Nanobody binding to a Roseiflexus response regulator receiver protein

The target is a response regulator receiver protein from Roseiflexus, possibly a single domain of it, and the binder is a nanobody (VHH).

Target sequence: MDDSTQSALILTVDVNKRNLALLTQVLHQAGYRTLSAATIAALDQALEEPISLALIDVSGFGADIWQRCQRFHERAIPLLVISARQSAALQQASIAYGARGVLVKPVIIRELLGLIRSLLQ

Starting nanobody: QVKLEESGGGLVQAGGSLRLSCAASGSDFRRLAMGWFRQAPGKEREFVADIFISGSFTYYADSVKGRFTIYRDNYKNTVYLQMNSLKPEDTAVYYCNAIEKDTNRHYWGQGTQVTVSS

Predicted structure:
């Protein structure tokens, strides 16, 4: 039995459906299972699933996205925040809502996959 | 403990169809996210399709999109994989997988052989 017998379910959240499609392809090729949400409503529905890690691009969402980030923290689900801009305010909000990391676009796939692997161990 | 039993595999000509079934027991099926994987000789196990607890979330590997359809019957505690337009490269052992809600434990079936002849 090899390491691929445990294929973690990764939630990806982004208002941009093209970004979701790209991440789905990348994560599937790396051996992960994926679940995608482009709206708050879809994200709330996805919270019923056995998610092991969440990738949330907060760009394009209002303040409501941070309340959802807090739900992942409360459930001890590792959260990575993705953003178009780096700022002290983003960093402070991410820490306040329990993110395990912040990635600024453009996201380097090798680095993303490495971080995901580290957080799932 | 969740137990998964696959069935429906067999030998089929290229262009043909098969339907795989995976019956689950030992837990509330409505709390299981279900999927199919496959492993060809000499290759790593690869993702084929997922259907999640809500049933409205389905995902497919690029290699099977448009040809395979995953669906679940919560009354029968069974997930299905309808495989159409089969190709020789679809030849593999197909494994059912379940992820249990809240525990995130994974369970695997024993697999069912699908062989597609040219």
């Amino acid at each position: 039995m090899d390491d691929s017998t445990q294929s973690a379910l990764i939630l990806t959240v982004d208002v941009n459906k093209r970004n979701l499609a790209l991440l789905t392809q990348v994560l599937h090729q790396a051996g992960y299972r994926t679940l995608s949400a482009a709206t708050i409503a879809a994200l709330d529905q996805a919270l019923e699933e056995p998610i092991s890690l969440a990738l949330i691009d907060v760009s394009g969402f209002g303040a409501d996205i941070w309340q959802r980030c807090q739900r992942f923290h409360e459930r001890a689900i590792p959260l990575l925040v993705i953003s178009a801009r780096q700022s002290a305010a983003l960093q402070q909000a991410s820490i306040a809502y329990g993110a395990r990391g912040v990635l600024v676009k453009p996201v380097i796939i090798r680095e993303l996959l490495g971080l995901i692997r580290s957080l799932l161990q | 403990q969740v137990k998964l039993e696959e069935s429906g595999g067999g030998l089929v000509q290229a262009g043909g169809s098969l339907r795989l079934s995976c019956a689950a027991s030992g837990s509330d099926f409505r709390r299981l996210a279900m999927g199919w994987f496959r492993q060809a000789p000499g290759k790593e196990r690869e993702f084929v399709a997922d259907i999640f607890i809500s049933g409205s979330f389905t995902y497919y590997a690029d290699s099977v999109k448009g040809r395979f359809t995953i669906y679940r019957d919560n009354y029968k505690n069974t997930v299905y994989l309808q495989m159409n337009s089969l190709k020789p490269e679809d030849t593999a052992v197909y494994y059912c997988n379940a992820i249990e809600k809240d525990t995130n434990r994974h369970y695997w079936g024993q697999g069912t052989q699908v062989t597609v002849s040219s």

The site centres on the target's strand residues L9, R33 and L35 and its loop residues E49 and P50, flanked by helical residues including S7 and H28. In the starting nanobody, which is the first lead, D50 forms a salt bridge with target R33, N97 hydrogen-bonds to that arginine, and F37 and I99 lie against it. Numbering is sequential along each chain and follows no antibody scheme. All structures and effects on binding described here are computed with a model, not measured.

1. Combining A33I in CDR1 with H106N in CDR3 is predicted to impair binding severely. Originally, binder A33 rests against target P50 and binder H106 against target S7. The model finds no reliable placement for the mutant, so there are no new contacts to explain the loss, and neither mutation can be blamed alone.

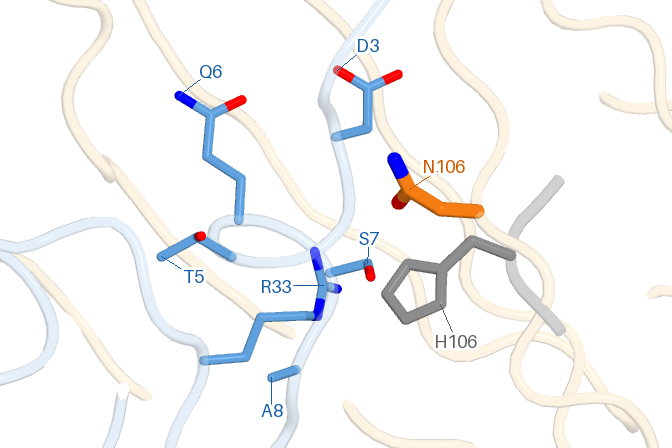
H106N is shown near target Q6, S7 and R33, with the old side chain gray, the new one orange and target residues blue. Here and below, any dashes link polar atoms that lie close in one sampled model; the text goes by what most predictions agree on, which may be fewer bonds.

2. The CDR3 pair N104R and H106N is predicted to be neutral. Binder R104 stays against target P50 but lacks the asparagine's hydrogen bond to the target I51 backbone, while binder N106 replaces packing on target S7 with a hydrogen bond to its backbone. These small exchanges may offset each other. The starting nanobody remains the current lead.

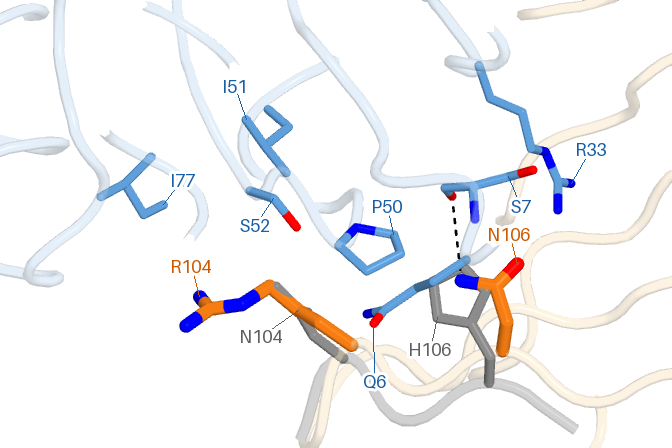
N104R and H106N are shown with target S7, P50 and I51.

3. With I53W in CDR2 and H106K, the nanobody is far less likely to bind, by the model. In the current lead, binder I53 touches target E49 and hydrogen-bonds to it through the binder backbone, and H106 meets target S7. A bulky indole or a new charge might disturb these contacts, but the modelled complex is too uncertain to tell.

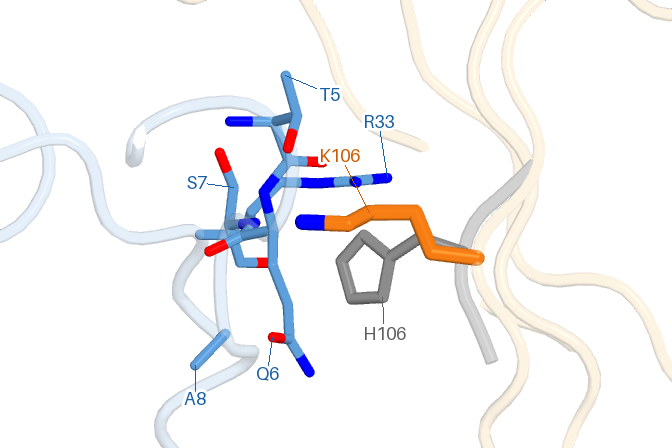
H106K is overlaid on the earlier design's pose near target Q6, S7 and R33.

4. N104R alone leaves the modelled interaction essentially unchanged and is not adopted. As in design 2, the arginine keeps contact with target P50 and gives up the bond to target I51. Binder K101 again gains a hydrogen bond to the target E48 backbone, which may compensate.

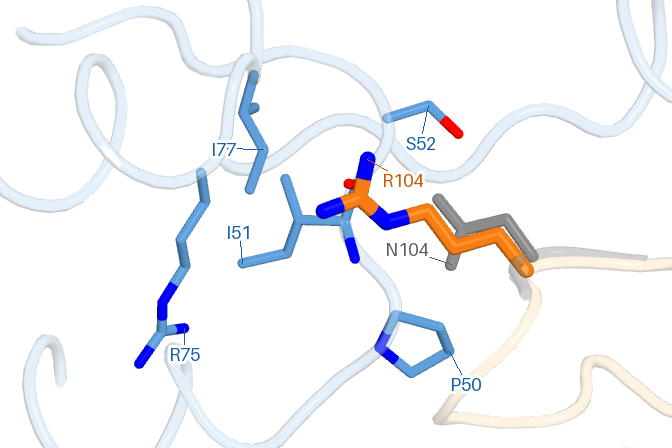
N104R is shown beside target P50, I51 and S52.

5. The CDR2 mutations S54V and F57Y are together predicted to be neutral, so the lead stands. Binder V54 keeps the backbone hydrogen bond to target E49 and shifts its packing from target Q45 to E48. Binder Y57 trades the phenylalanine's contacts with target L35, Q45 and A46 for a hydrogen bond to that glutamine, suggesting that this part of the loop accepts more than one arrangement.

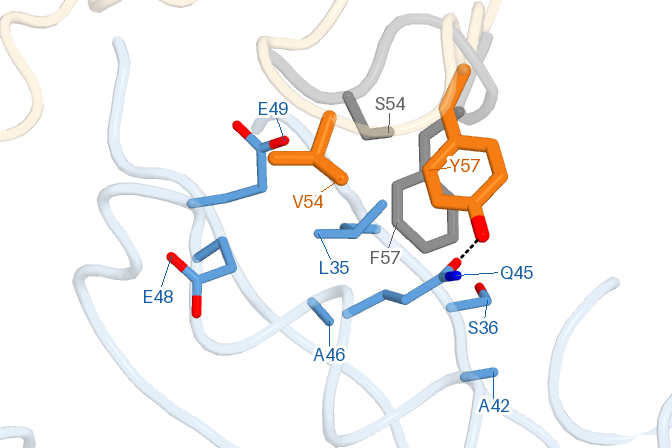
S54V and F57Y are shown with target L35, Q45, E48 and E49.

6. A33I together with M34I, both in CDR1, is predicted to improve binding. Binder I33 presents a larger hydrophobic surface to target P50 and adds a backbone hydrogen bond to target R33, which binder residue 34 only grazes before and after. Elsewhere, binder N97 and W108 reach target S7 and binder D62 meets target Q25, while I53 leaves target E49 and D50 loses its packing against target R33. Since A33I also appears in design 1, its effect may depend on the accompanying mutation. Both mutations enter the current lead.

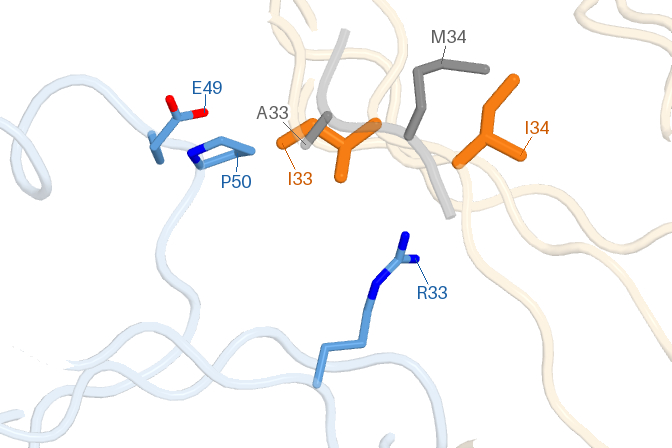
A33I and M34I are shown with target R33, E49 and P50.

7. Y59I in CDR2 with I99E in CDR3 is predicted to be strongly deleterious. Binder Y59 had covered target L35 and hydrogen-bonded to the target S36 backbone, while I99 lay against target R33 and P50. No dependable complex emerges. Plausibly, isoleucine cannot replace the tyrosine's ring and hydroxyl, or a carboxylate is poorly suited to packing against proline, even with an arginine nearby.

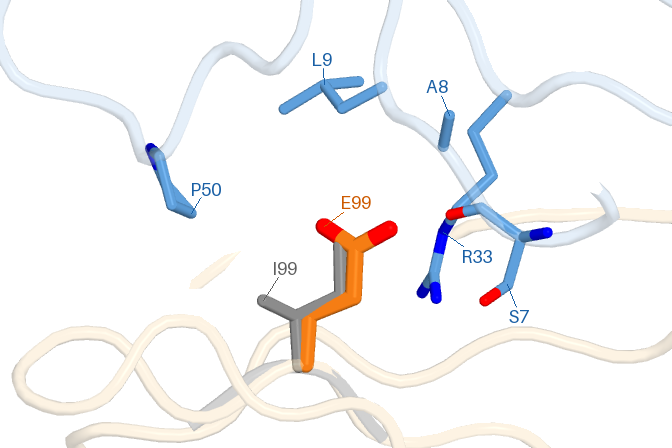
I99E is overlaid on the earlier design's pose near target L9, R33 and P50.

8. The modelled interaction gets stronger with F57K and N104R. In the current lead, binder F57 only brushes target Q45, and the lysine is similarly marginal at target L35. Binder N104 by now lacks its hydrogen bond to the target I51 backbone, and R104 restores it while staying against target P50. N104R was predicted to be neutral earlier, so the gain could reflect its new background, the lysine, or both. The pair is carried forward.

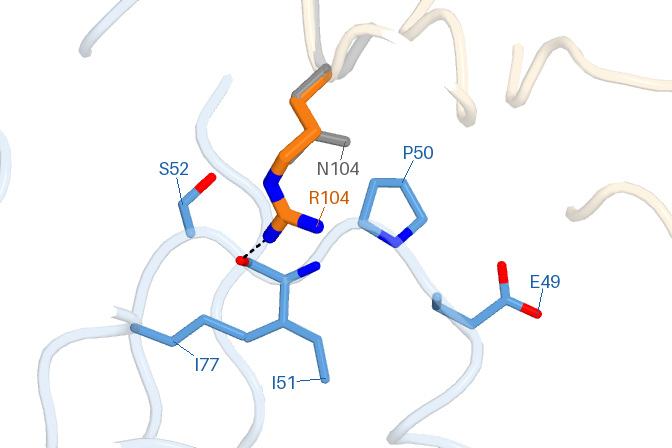
N104R is shown with target E49, P50 and I51.

9. G55S in CDR2 is predicted to boost binding and joins the current lead. Neither glycine nor serine contacts the target consistently, so the effect is presumably indirect, perhaps through a less flexible loop. Binder F37, E46 and D50 gain packing against target G31, Q29 and R33, respectively, while binder Y59 and K101 lose hydrogen bonds to the target backbone.

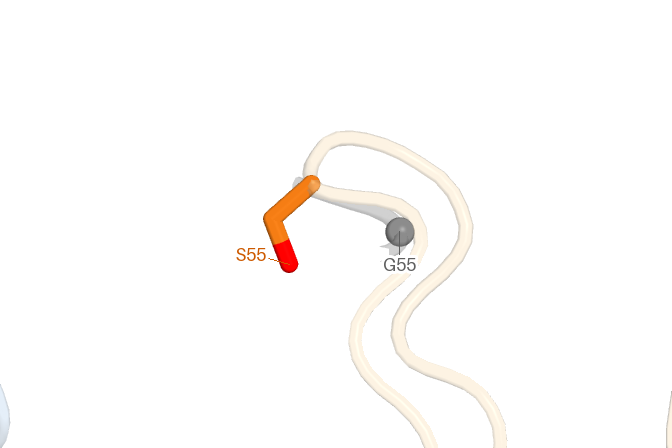
G55S is shown with no target residue close enough to be drawn.

10. D50W in CDR2 is predicted to diminish binding sharply. The tryptophan spreads over target L9, R33 and L35 but cannot form the aspartate's salt bridge with that arginine. Binder F52 also loses contact with target L9, K101 with target P50, and H106 with the target S7 backbone. Added hydrophobic surface seems a poor substitute for the charge pair, and the large ring may crowd its neighbours.

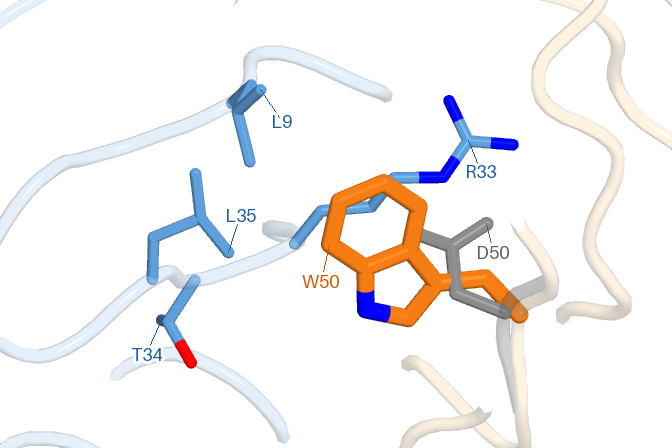
D50W is shown with target L9, R33 and L35.

11. A design carrying F52L in CDR2 and N97D in CDR3 is less likely to bind, by the model. Binder D97 keeps a hydrogen bond to target S7 and forms a salt bridge with target R33. The smaller L52, however, retains only target E49, releasing target L9 and L35, and binder H106 and W108 lose contacts around target S7 and Q6. Lost hydrophobic cover may outweigh the new charge pair, although the two effects are not separated.

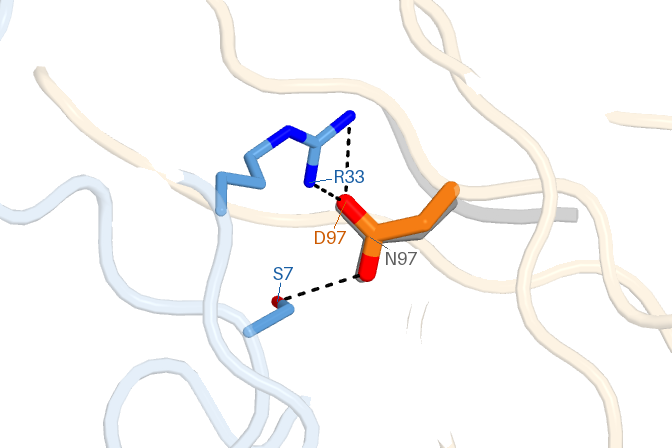
N97D is shown with target S7 and R33.

12. The modelled interaction gets much weaker with I33V and G35Y in CDR1. Binder I33 had rested on target P50, with G35 just within reach of target R33. The mutant cannot be positioned with confidence. Valine shortens a packing side chain, and tyrosine adds bulk where there may be little room, so either could contribute.

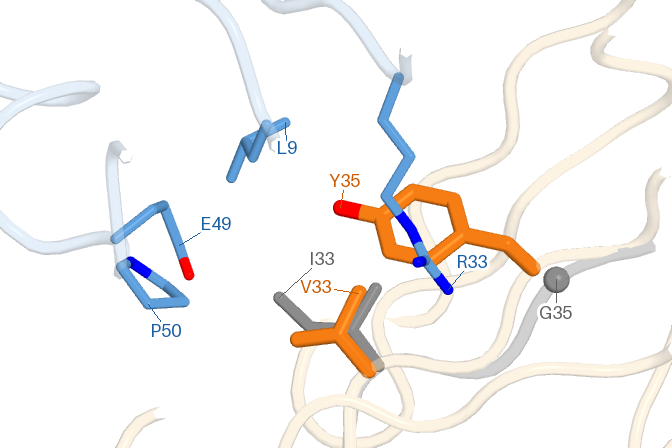
I33V and G35Y are overlaid on the earlier design's pose near target L9, R33 and P50.

13. G35D on its own is predicted to impair binding greatly. The glycine's proximity to target R33 might seem to invite a salt bridge, yet the model settles on no convincing complex. A reasonable inference is that binder position 35 lacks space for such a side chain, even one of complementary charge.

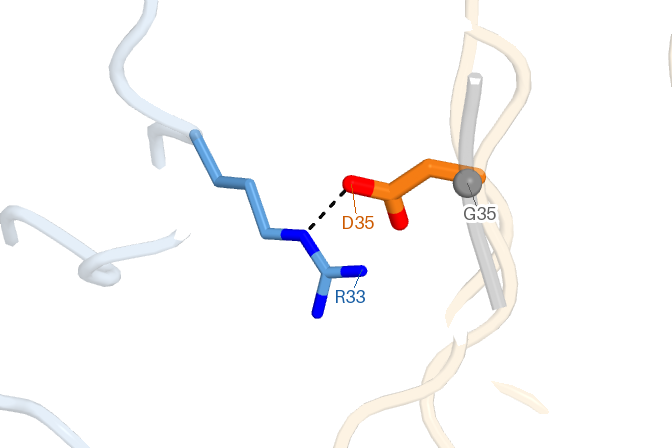
G35D is shown with target R33.

14. H106S is predicted to be neutral and is not retained. The histidine lies against target S7 and hydrogen-bonds to both its side chain and its backbone, whereas the serine keeps only the side-chain bond. A small polar residue appears sufficient here, consistent with the asparagine in design 2.

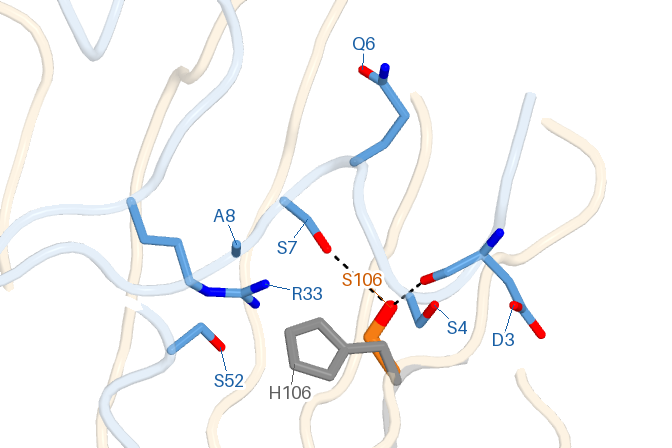
H106S is shown with target S4, Q6 and S7.

15. N97W with R104F makes the nanobody much less likely to bind, by the model. In the current lead, binder N97 hydrogen-bonds to target S7 and R33, and R104 contacts target P50 and the I51 backbone. Large aromatic residues could disrupt these polar contacts, but without a trustworthy mutant structure the cause remains open.

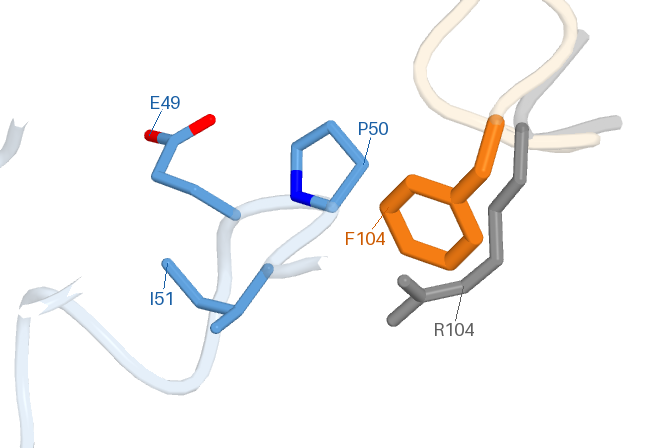
R104F is overlaid on the earlier design's pose near target E49, P50 and I51.

16. G35K combined with F52L is predicted to be highly deleterious, and no clear binding mode emerges. Lysine would put bulk and positive charge near target R33, which the glycine scarcely touches, while leucine removes the ring that spans target L9, L35 and E49. Crowding would fit all the substitutions tried at binder position 35, though F52L may share responsibility.

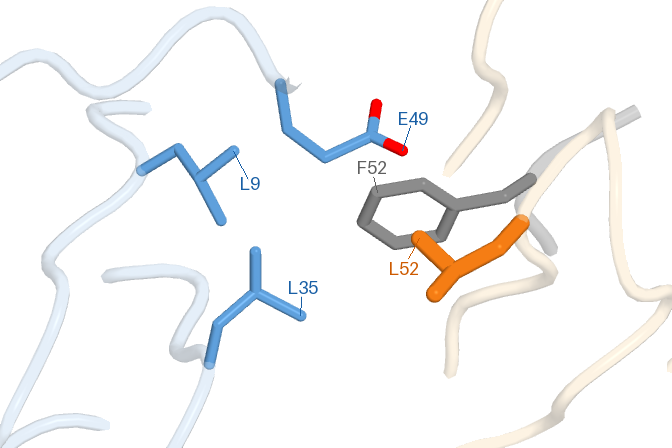
F52L is overlaid on the earlier design's pose near target L9, L35 and E49.

17. I99L leaves the nanobody about as likely to bind, by the model, and the lead is unchanged. Leucine lies against target R33 and P50 just as isoleucine does. Binder I33 gains contact with target R33, and H106 loses its bond to the target S7 backbone. Aliphatic character seems to matter more here than the position of the branch.

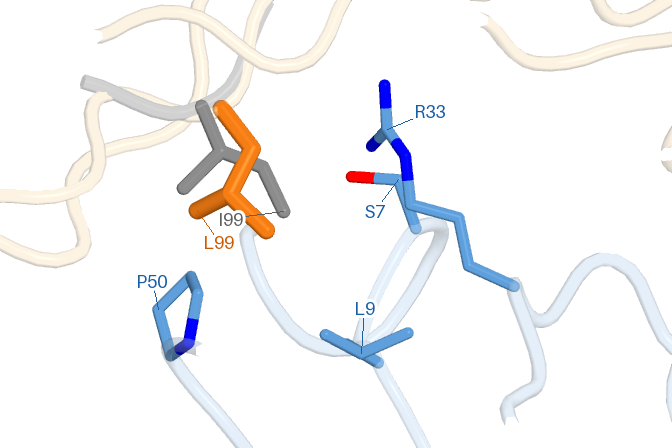
I99L is shown with target L9, R33 and P50.

The best nanobody overall is design 9, which carries A33I, M34I, G55S, F57K and R104F's parent mutation, N104R. By the model it is far more likely to bind than the starting nanobody, and its interface is predicted with confidence.

Final sequence: QVKLEESGGGLVQAGGSLRLSCAASGSDFRRLIIGWFRQAPGKEREFVADIFISSSKTYYADSVKGRFTIYRDNYKNTVYLQMNSLKPEDTAVYYCNAIEKDTRRHYWGQGTQVTVSS

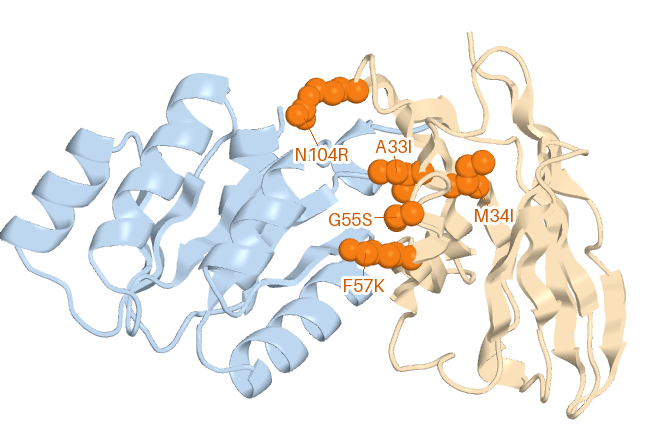
The whole final complex is shown with the target pale blue, the binder pale orange and the side chains that differ from the start as orange spheres.

The predictions favor a binder that surrounds target R33, with an acidic residue at binder position 50, a compact hydrogen-bonding residue at 97, and nonpolar packing from F37 and an isoleucine or leucine at 99. Target L9 and L35 appear to suit aromatic cover, supplied by binder F52 with help from Y59. Target P50 is met by binder I33, I99, K101 and R104, with K101 also pairing with target E49. Towards the edges, binder F47 contacts target H28, while W108 and a polar residue at 106, either histidine or serine, engage target S7.

The predictions also favor serine at binder position 55, and they support A33I with M34I and F57K with N104R as pairs. They argue against replacing binder G35 with a bulky or charged residue, or exchanging the D50 salt bridge for a large ring. More tentatively, since the evidence comes from paired mutations, they disfavor removing the aromatic ring at binder position 52 or 59, placing a charge at 99, or introducing large aromatics at 53, 97 or 104.